User: What surface of the target does this binder cover? The target is a HEAT repeat domain-containing protein from Pantoea, possibly just one domain, and the binder is a nanobody, numbered sequentially along its chain.

Target: MQNRVLEKLMLLAIDNAPEVRSAAATGFGEANVKSSRIIDALLQLTDDNSASVRAAAAIALGKLSKT

Starting nanobody: QVQLVESGGGLVQAGGSLRLSCAVSGRTSSIASTGWFRQAPGKEREFVATIHSIFEIPLYADSVKGRFTISRDTAKNMVFLQMNSLKIEDTALYYCAVLLASGGGLSPDEKKYAYWGQGTQVTVSS

The two are predicted to dock like this:
Amino acid sequence: MQNRVLEKLMLLAIDNAPEVRSAAATGFGEANVKSSRIIDALLQLTDDNSASVRAAAAIALGKLSKT
Amino acid sequence: QVQLVESGGGLVQAGGSLRLSCAVSGRTSSIASTGWFRQAPGKEREFVATIHSIFEIPLYADSVKGRFTISRDTAKNMVFLQMNSLKIEDTALYYCAVLLASGGGLSPDEKKYAYWGQGTQVTVSS
Repeated sequence: MQNRVLEKLMLLAIDNAPEVRSAAATGFGEANVKSSRIIDALLQLTDDNSASVRAAAAIALGKLSKT
Repeated sequence: QVQLVESGGGLVQAGGSLRLSCAVSGRTSSIASTGWFRQAPGKEREFVATIHSIFEIPLYADSVKGRFTISRDTAKNMVFLQMNSLKIEDTALYYCAVLLASGGGLSPDEKKYAYWGQGTQVTVSS
């Protein structure tokens, strides 16, 4: 169900591999769920050590900020 | 920079309960998870429990599952470890530690934790 998908994306957003965290950030943006929790997670990912994770998080935040 | 202050340690009889607190201050927005490790005399430091700051997903060492509960209070930047059904083997110096967002997310690996408290002693007597 959609809740199970978001819960899985949350686990992937905290994976040890940066390519997995990047994909989770992209997935949050594509799912277009504008909860404060997902936004806070993406904001945290903009501090990630990996440039690809930071970039994916920034793009996802841009997508979620659209009305 | 993050600062950690543990409290709540002490002497307790086996079967008893104790609640540890970790006050977290400084740049808390960079923290991905906050956890507890412990070290008994003559032993290596071991993972106890950790919790993600946003998703509040906990991870426990097998040795404490069902007895210990980790939780957080976001308003006060506090992390708690409720320790029930304490055993003599739980005697150790308990450290609070933080894993920064730059280091990933949720992990039992102490090498990933960037900031550490000074520790609080828990002694379980028979």

Reply: It covers a helical face. The target's Met10, Leu11, Ile14, Phe28 and Ala41 form a hydrophobic patch, met mainly by the nanobody's CDR2 loop. Nearby lie its polar Arg37, Asp40 and Gln44, the last reached by all three CDR loops. All structures and outcomes here are computed from models of the interface, not measured.

User: With the starting nanobody as the template, what does the mutant I31F+F55Y do?

Reply: In CDR1, Ile31 makes a backbone hydrogen bond to target Gln44. In CDR2, Phe55 rests against target Met10, Ile14, Phe28 and Ala41, with a backbone hydrogen bond to Arg37. Predicted affinity falls, and the mutant has no reliable placement. Extra bulk at 31 or a hydroxyl in the hydrophobic patch could be responsible.

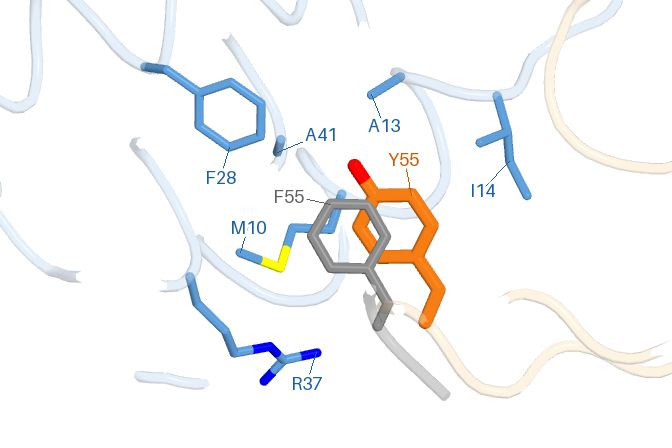
F55Y beside target Met10, Ile14, Phe28 and Ala41, with the old side chain gray, the new one orange and target residues blue. These views use one predicted model apiece and draw its polar contacts as dashes; the description keeps to bonds found in a majority of the models.

User: What about A32T?

Reply: Ala32 in CDR1 only grazes target Gln44. The swap raises predicted affinity, and this mutant becomes the template. Threonine's own contact stays faint, but the binder's Ser29 gains a backbone hydrogen bond to Gln44, its Phe55 reaches target Ile38, and its Ala101 meets target Asp47. The small branched side chain may help seat the loops.

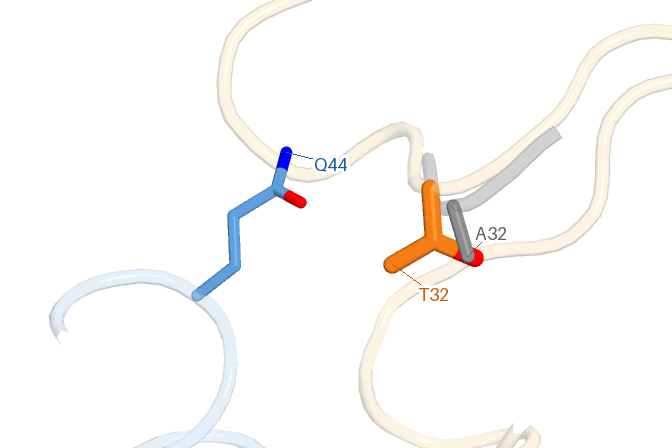
A32T next to target Gln44.

User: And I31V?

Reply: Ile31 holds target Gln44 through its backbone. Predicted affinity is about unchanged, so the template keeps isoleucine. Valine makes the same bond, which suggests that isoleucine's extra carbon contributes little.

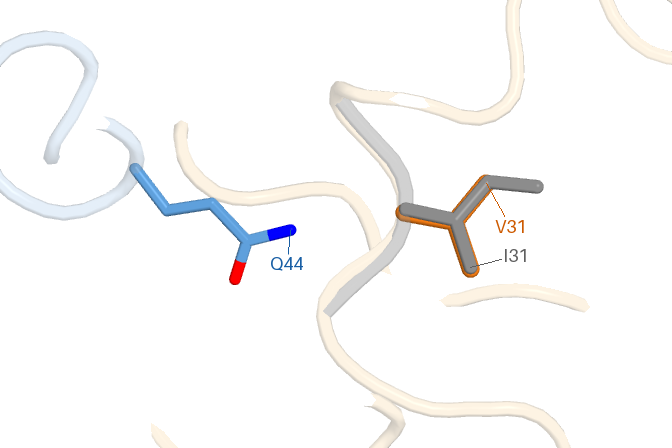
I31V with target Gln44.

User: How does S29M+I54L fare?

Reply: Ser29 has its backbone bond to target Gln44, while Ile54 in CDR2 lies against target Arg37, Asp40, Ala41 and Gln44. Predicted affinity falls sharply, and the binding position becomes uncertain. Leucine branches farther from the backbone and may fit that helix less well, but the long methionine could equally be the cause.

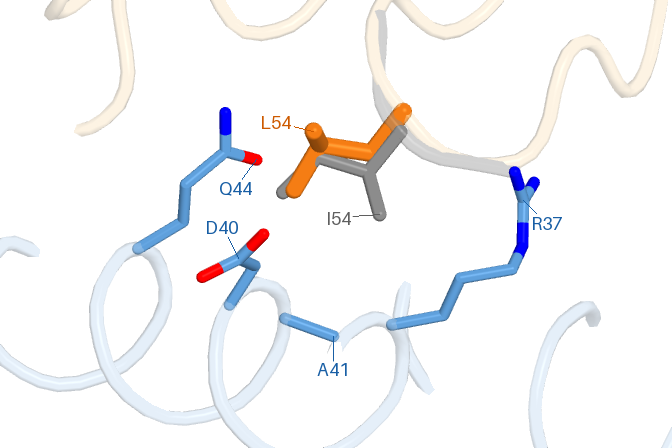
I54L among target Arg37, Asp40, Ala41 and Gln44.

User: What happens with T32A+S102T?

Reply: Thr32 brushes target Gln44, and Ser102 in CDR3 shares a backbone-to-backbone hydrogen bond with target Asp47. The pair lowers predicted affinity and leaves no trustworthy pose. Returning to alanine presumably surrenders the earlier gain, so the effect of threonine at 102 is unclear.

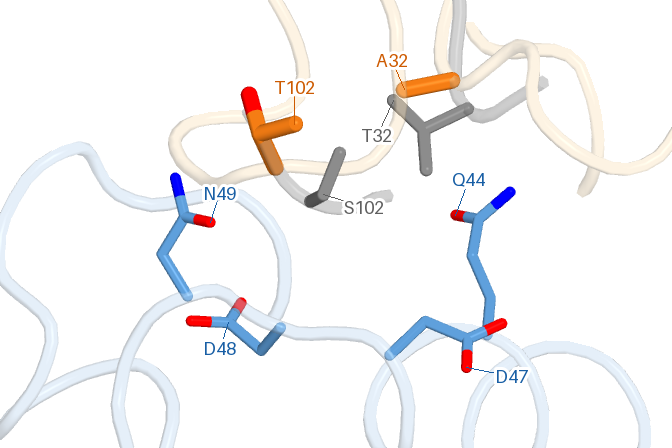
S102T and T32A near target Gln44, Asp47, Asp48 and Asn49.

User: And glutamine at 31, I31Q?

Reply: The starting point is again Ile31's backbone bond to target Gln44. There is a large fall in predicted affinity, with no dependable placement. Glutamine has the same backbone, so the side chain evidently matters too. Compact, hydrophobic isoleucine or valine may support the loop in a way a flexible polar residue cannot.

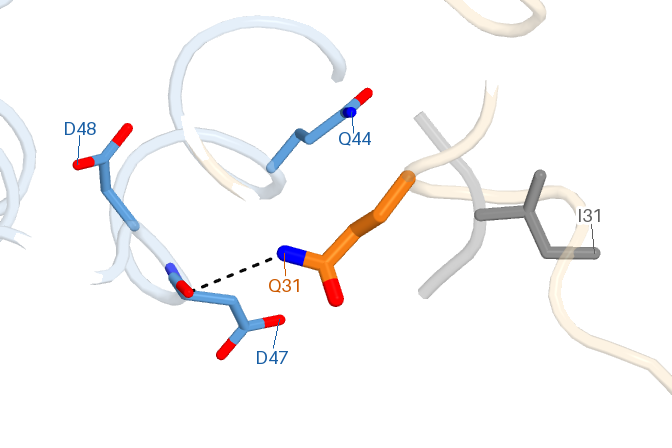
I31Q near target Gln44, Asp47 and Asp48.

User: What does A101H do?

Reply: Ala101 in CDR3 nestles against target Gln44 and Asp47. Histidine sends predicted affinity far down, and the model cannot settle on a pose. A ring probably needs more room than this close approach allows.

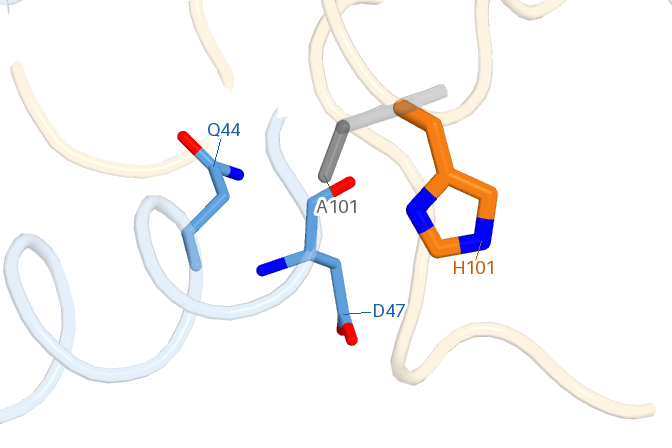
A101H against target Gln44 and Asp47.

User: And A101G?

Reply: This removes the methyl group that faces target Gln44 and Asp47. Predicted affinity falls, though less than with histidine, and the pose is again uncertain. Glycine likely gives up contact and loosens the loop, so alanine seems about the size that fits.

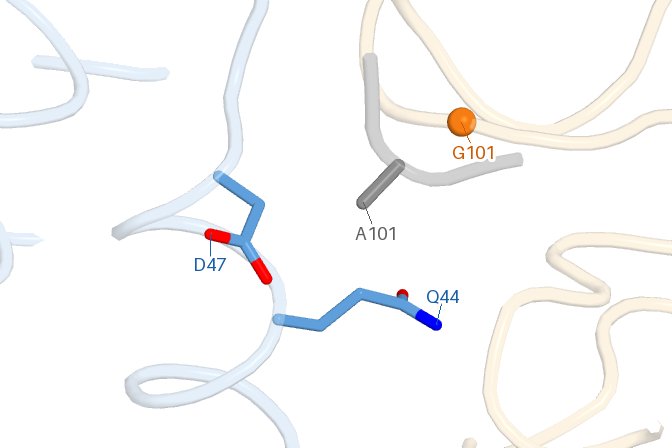
A101G beside target Gln44 and Asp47.

User: What about G104L?

Reply: Gly104 in CDR3 skims target Arg21, Asp48 and Asn49. Predicted affinity falls steeply, leaving no credible arrangement to inspect. Leucine may crowd these polar residues, or the loop may need a bend that glycine makes more easily.

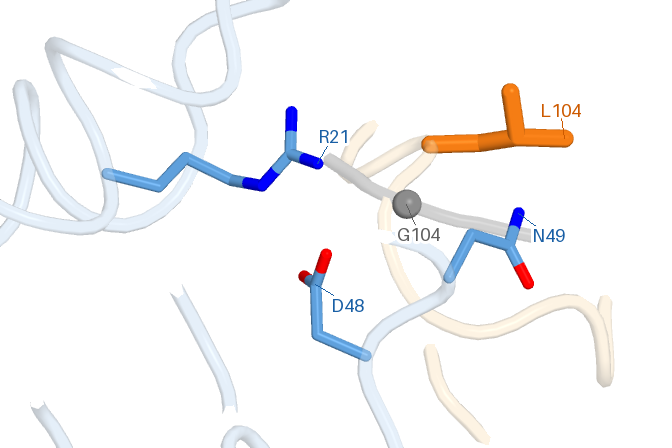
G104L near target Arg21, Asp48 and Asn49.

User: How about F55L+A101M?

Reply: Phe55 touches target Met10, Ile14, Phe28, Ile38 and Ala41, and Ala101 touches target Gln44 and Asp47. Together the swaps cause a large fall in predicted affinity, without a reliable pose. Leucine might underfill the patch and methionine might crowd its site, but their effects cannot be separated.

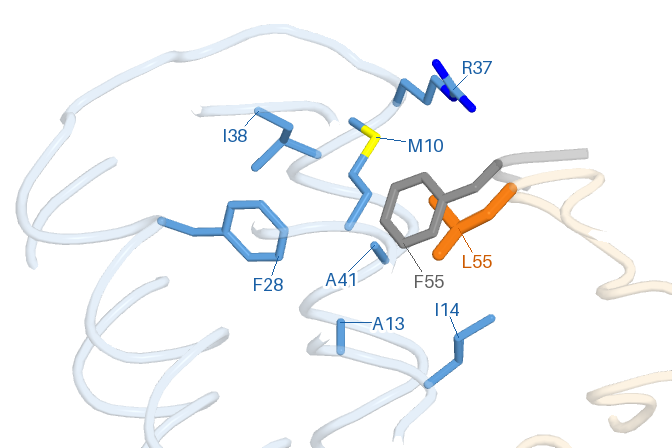
F55L among target Met10, Ile14, Phe28, Ile38 and Ala41.

User: And F55M by itself?

Reply: It replaces the ring lying among target Met10, Ile14, Phe28, Ile38 and Ala41. Predicted affinity falls a long way, and the binder's placement is doubtful. Methionine is hydrophobic too, so the patch appears to need something more, probably a broad, rigid ring.

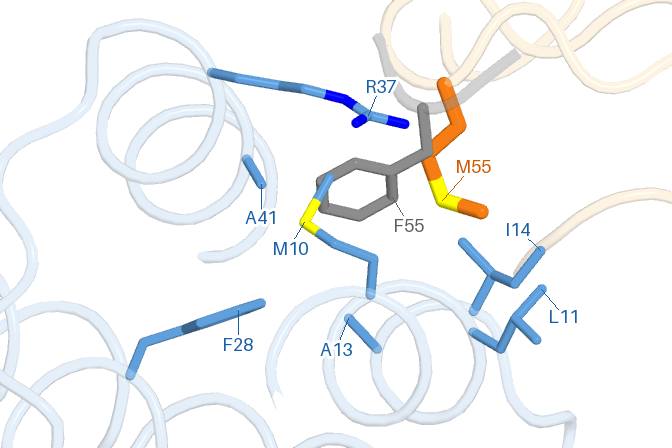
F55M facing target Met10, Ile14, Phe28 and Ala41.

User: What does S102A change?

Reply: Ser102 is bonded to target Asp47, backbone to backbone. With alanine, predicted affinity falls. That bond gives way to faint contact with target Asp47, Asp48 and Asn49. The binder's Ser29 also loses its bond to target Gln44, and its Phe55 slips from target Phe28 and Ile38. Serine's hydroxyl may steady CDR3 and, through it, the wider interface.

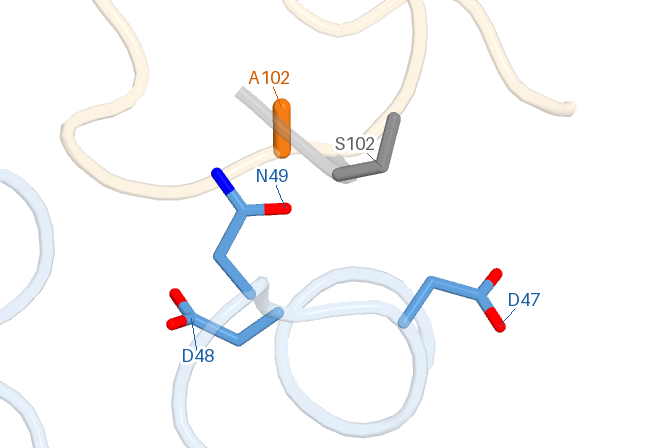
S102A beside target Asp47, Asp48 and Asn49.

User: And G103Y?

Reply: Gly103 in CDR3 has only a glancing contact with target Asn49. The mutant's predicted affinity falls, and no clear pose emerges. So light a contact explains little, though tyrosine could restrict the loop's shape.

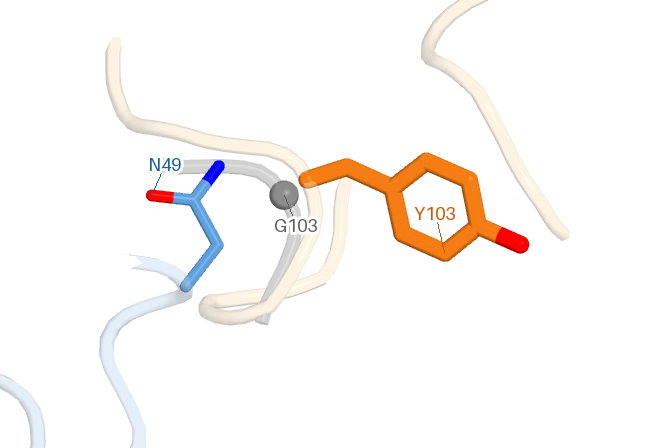
G103Y next to target Asn49.

User: What about L106M?

Reply: Leu106 in CDR3 leans on target Ile14 and shares a backbone-to-backbone hydrogen bond with it. Predicted affinity rises, making this the new template. Methionine keeps both interactions, and the binder's Phe55 now also lies against target Arg37. An unbranched chain may adapt better around Ile14, letting the binder settle a little differently.

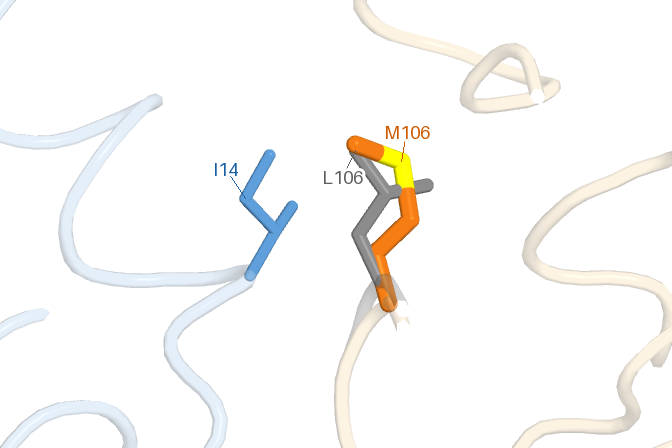
L106M against target Ile14.

User: How does F55Y+G105A fare on that template?

Reply: Phe55 now contacts target Met10, Ile14, Phe28, Arg37 and Ala41, while Gly105 in CDR3 passes lightly by target Ile14, Asp15 and Arg21. Predicted affinity falls heavily, with no dependable pose. Both mutants carrying Tyr55 lose ground, consistent with a cost for burying its hydroxyl. Neither isolates it, though, and losing glycine's flexibility could also matter.

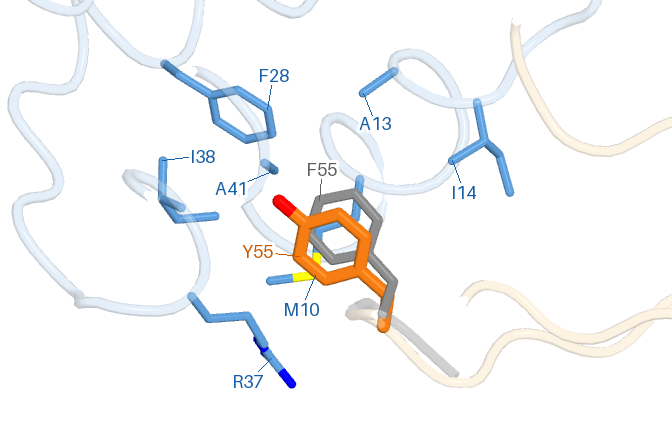
F55Y, laid onto the earlier design's pose, with target Met10, Ile14, Phe28, Arg37 and Ala41.

User: And F55I?

Reply: This swaps the ring at target Met10, Ile14, Phe28, Arg37 and Ala41 for a short, branched chain. The fall in predicted affinity is large, and the pose is unresolved. As with methionine, hydrophobicity alone seems unable to replace phenylalanine's shape.

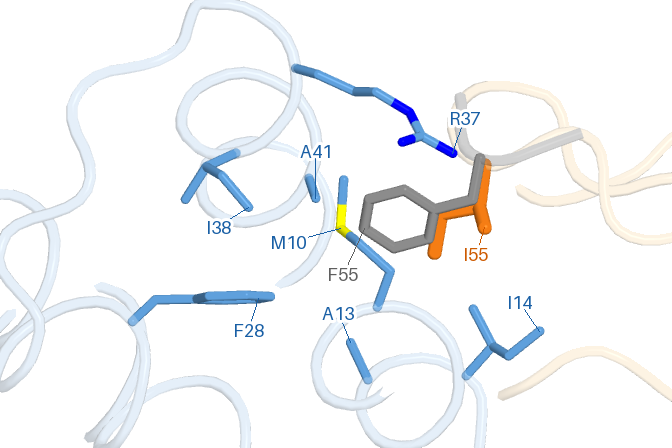
F55I among target Met10, Ile14, Phe28, Arg37 and Ala41.

User: What happens with T32Y?

Reply: Thr32 is only in light contact with target Gln44. Predicted affinity falls. Tyrosine does reach target Ile14 and Gln44, the binder's His52 and Ser53 gain hydrogen bonds to Gln44, and its Gly104 gains a backbone bond to target Arg21. But the binder loses Ser29's bond to Gln44, along with Ala101's contact and Ser102's bond with target Asp47. The ring apparently shifts the loops, and the new contacts seem not to repay the lost ones.

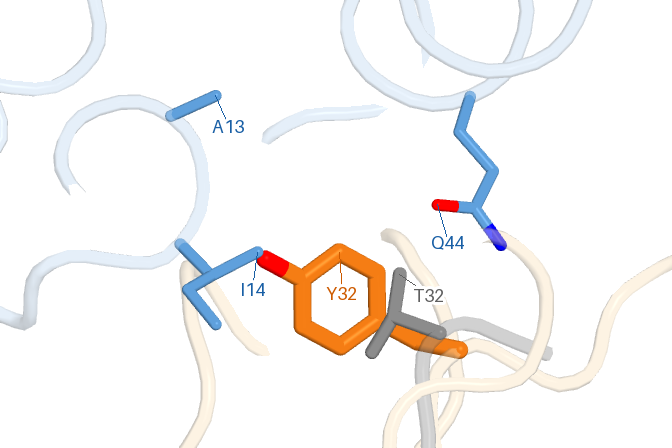
T32Y with target Ala13, Ile14 and Gln44.

User: And I31V+S53L?

Reply: Ile31 has its backbone bond to target Gln44, which Ser53 in CDR2 just brushes. Predicted affinity rises, and both swaps enter the template. Val31 keeps the bond, Leu53 has no lasting target contact, and the binder's Thr32 now sits firmly against Gln44. I31V alone was neutral on an earlier template, hinting that leucine helps indirectly, but S53L is never tested alone.

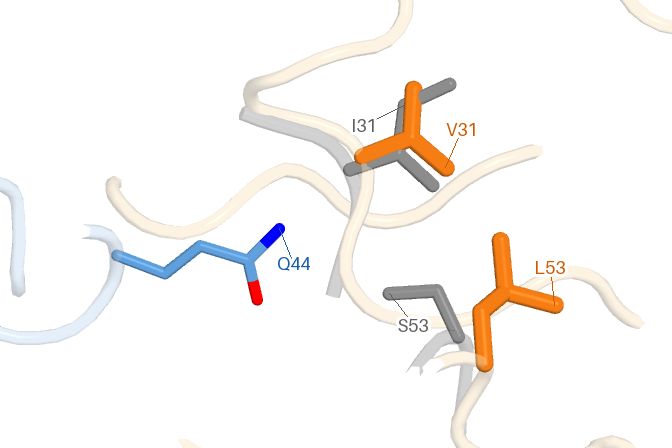
I31V and S53L around target Gln44.

User: Which design is best overall?

Reply: That last mutant, which carries I31V+A32T+S53L+L106M. Its predicted affinity is far above the starting nanobody's, and its interface is modelled with confidence.

Final nanobody: QVQLVESGGGLVQAGGSLRLSCAVSGRTSSVTSTGWFRQAPGKEREFVATIHLIFEIPLYADSVKGRFTISRDTAKNMVFLQMNSLKIEDTALYYCAVLLASGGGMSPDEKKYAYWGQGTQVTVSS

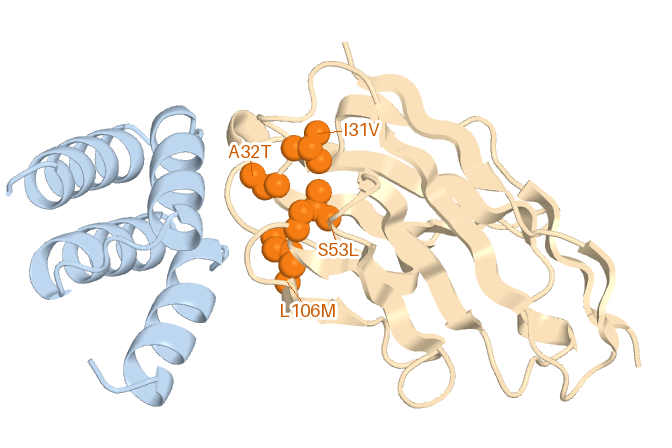
The final complex, with the target pale blue, the binder pale orange and side chains that differ from the start as orange spheres.

User: So what does this target want from a binder?

Reply: The predictions favor phenylalanine at binder position 55, against target Met10, Ile14, Phe28 and Ala41. Around it, the binder's His52, Ile57 and a flexible Met106 also cover target Ile14, while its Ile54 lies along the helix from target Arg37 to Gln44.

On the polar side, they favor preserving backbone hydrogen bonds, from binder positions 29 and 31 to target Gln44 and from Ser102 to target Asp47. That goes with valine or isoleucine at 31, threonine at 32 and alanine at 101, and possibly with leucine at 53 as indirect support.

They disfavor methionine or isoleucine at 55, glutamine at 31, rings at 32 or 101, trimming the side chain at 101 or 102, and bulk in place of Gly103 or Gly104. The modelled interface rewards a close fit of modest side chains around a central aromatic ring.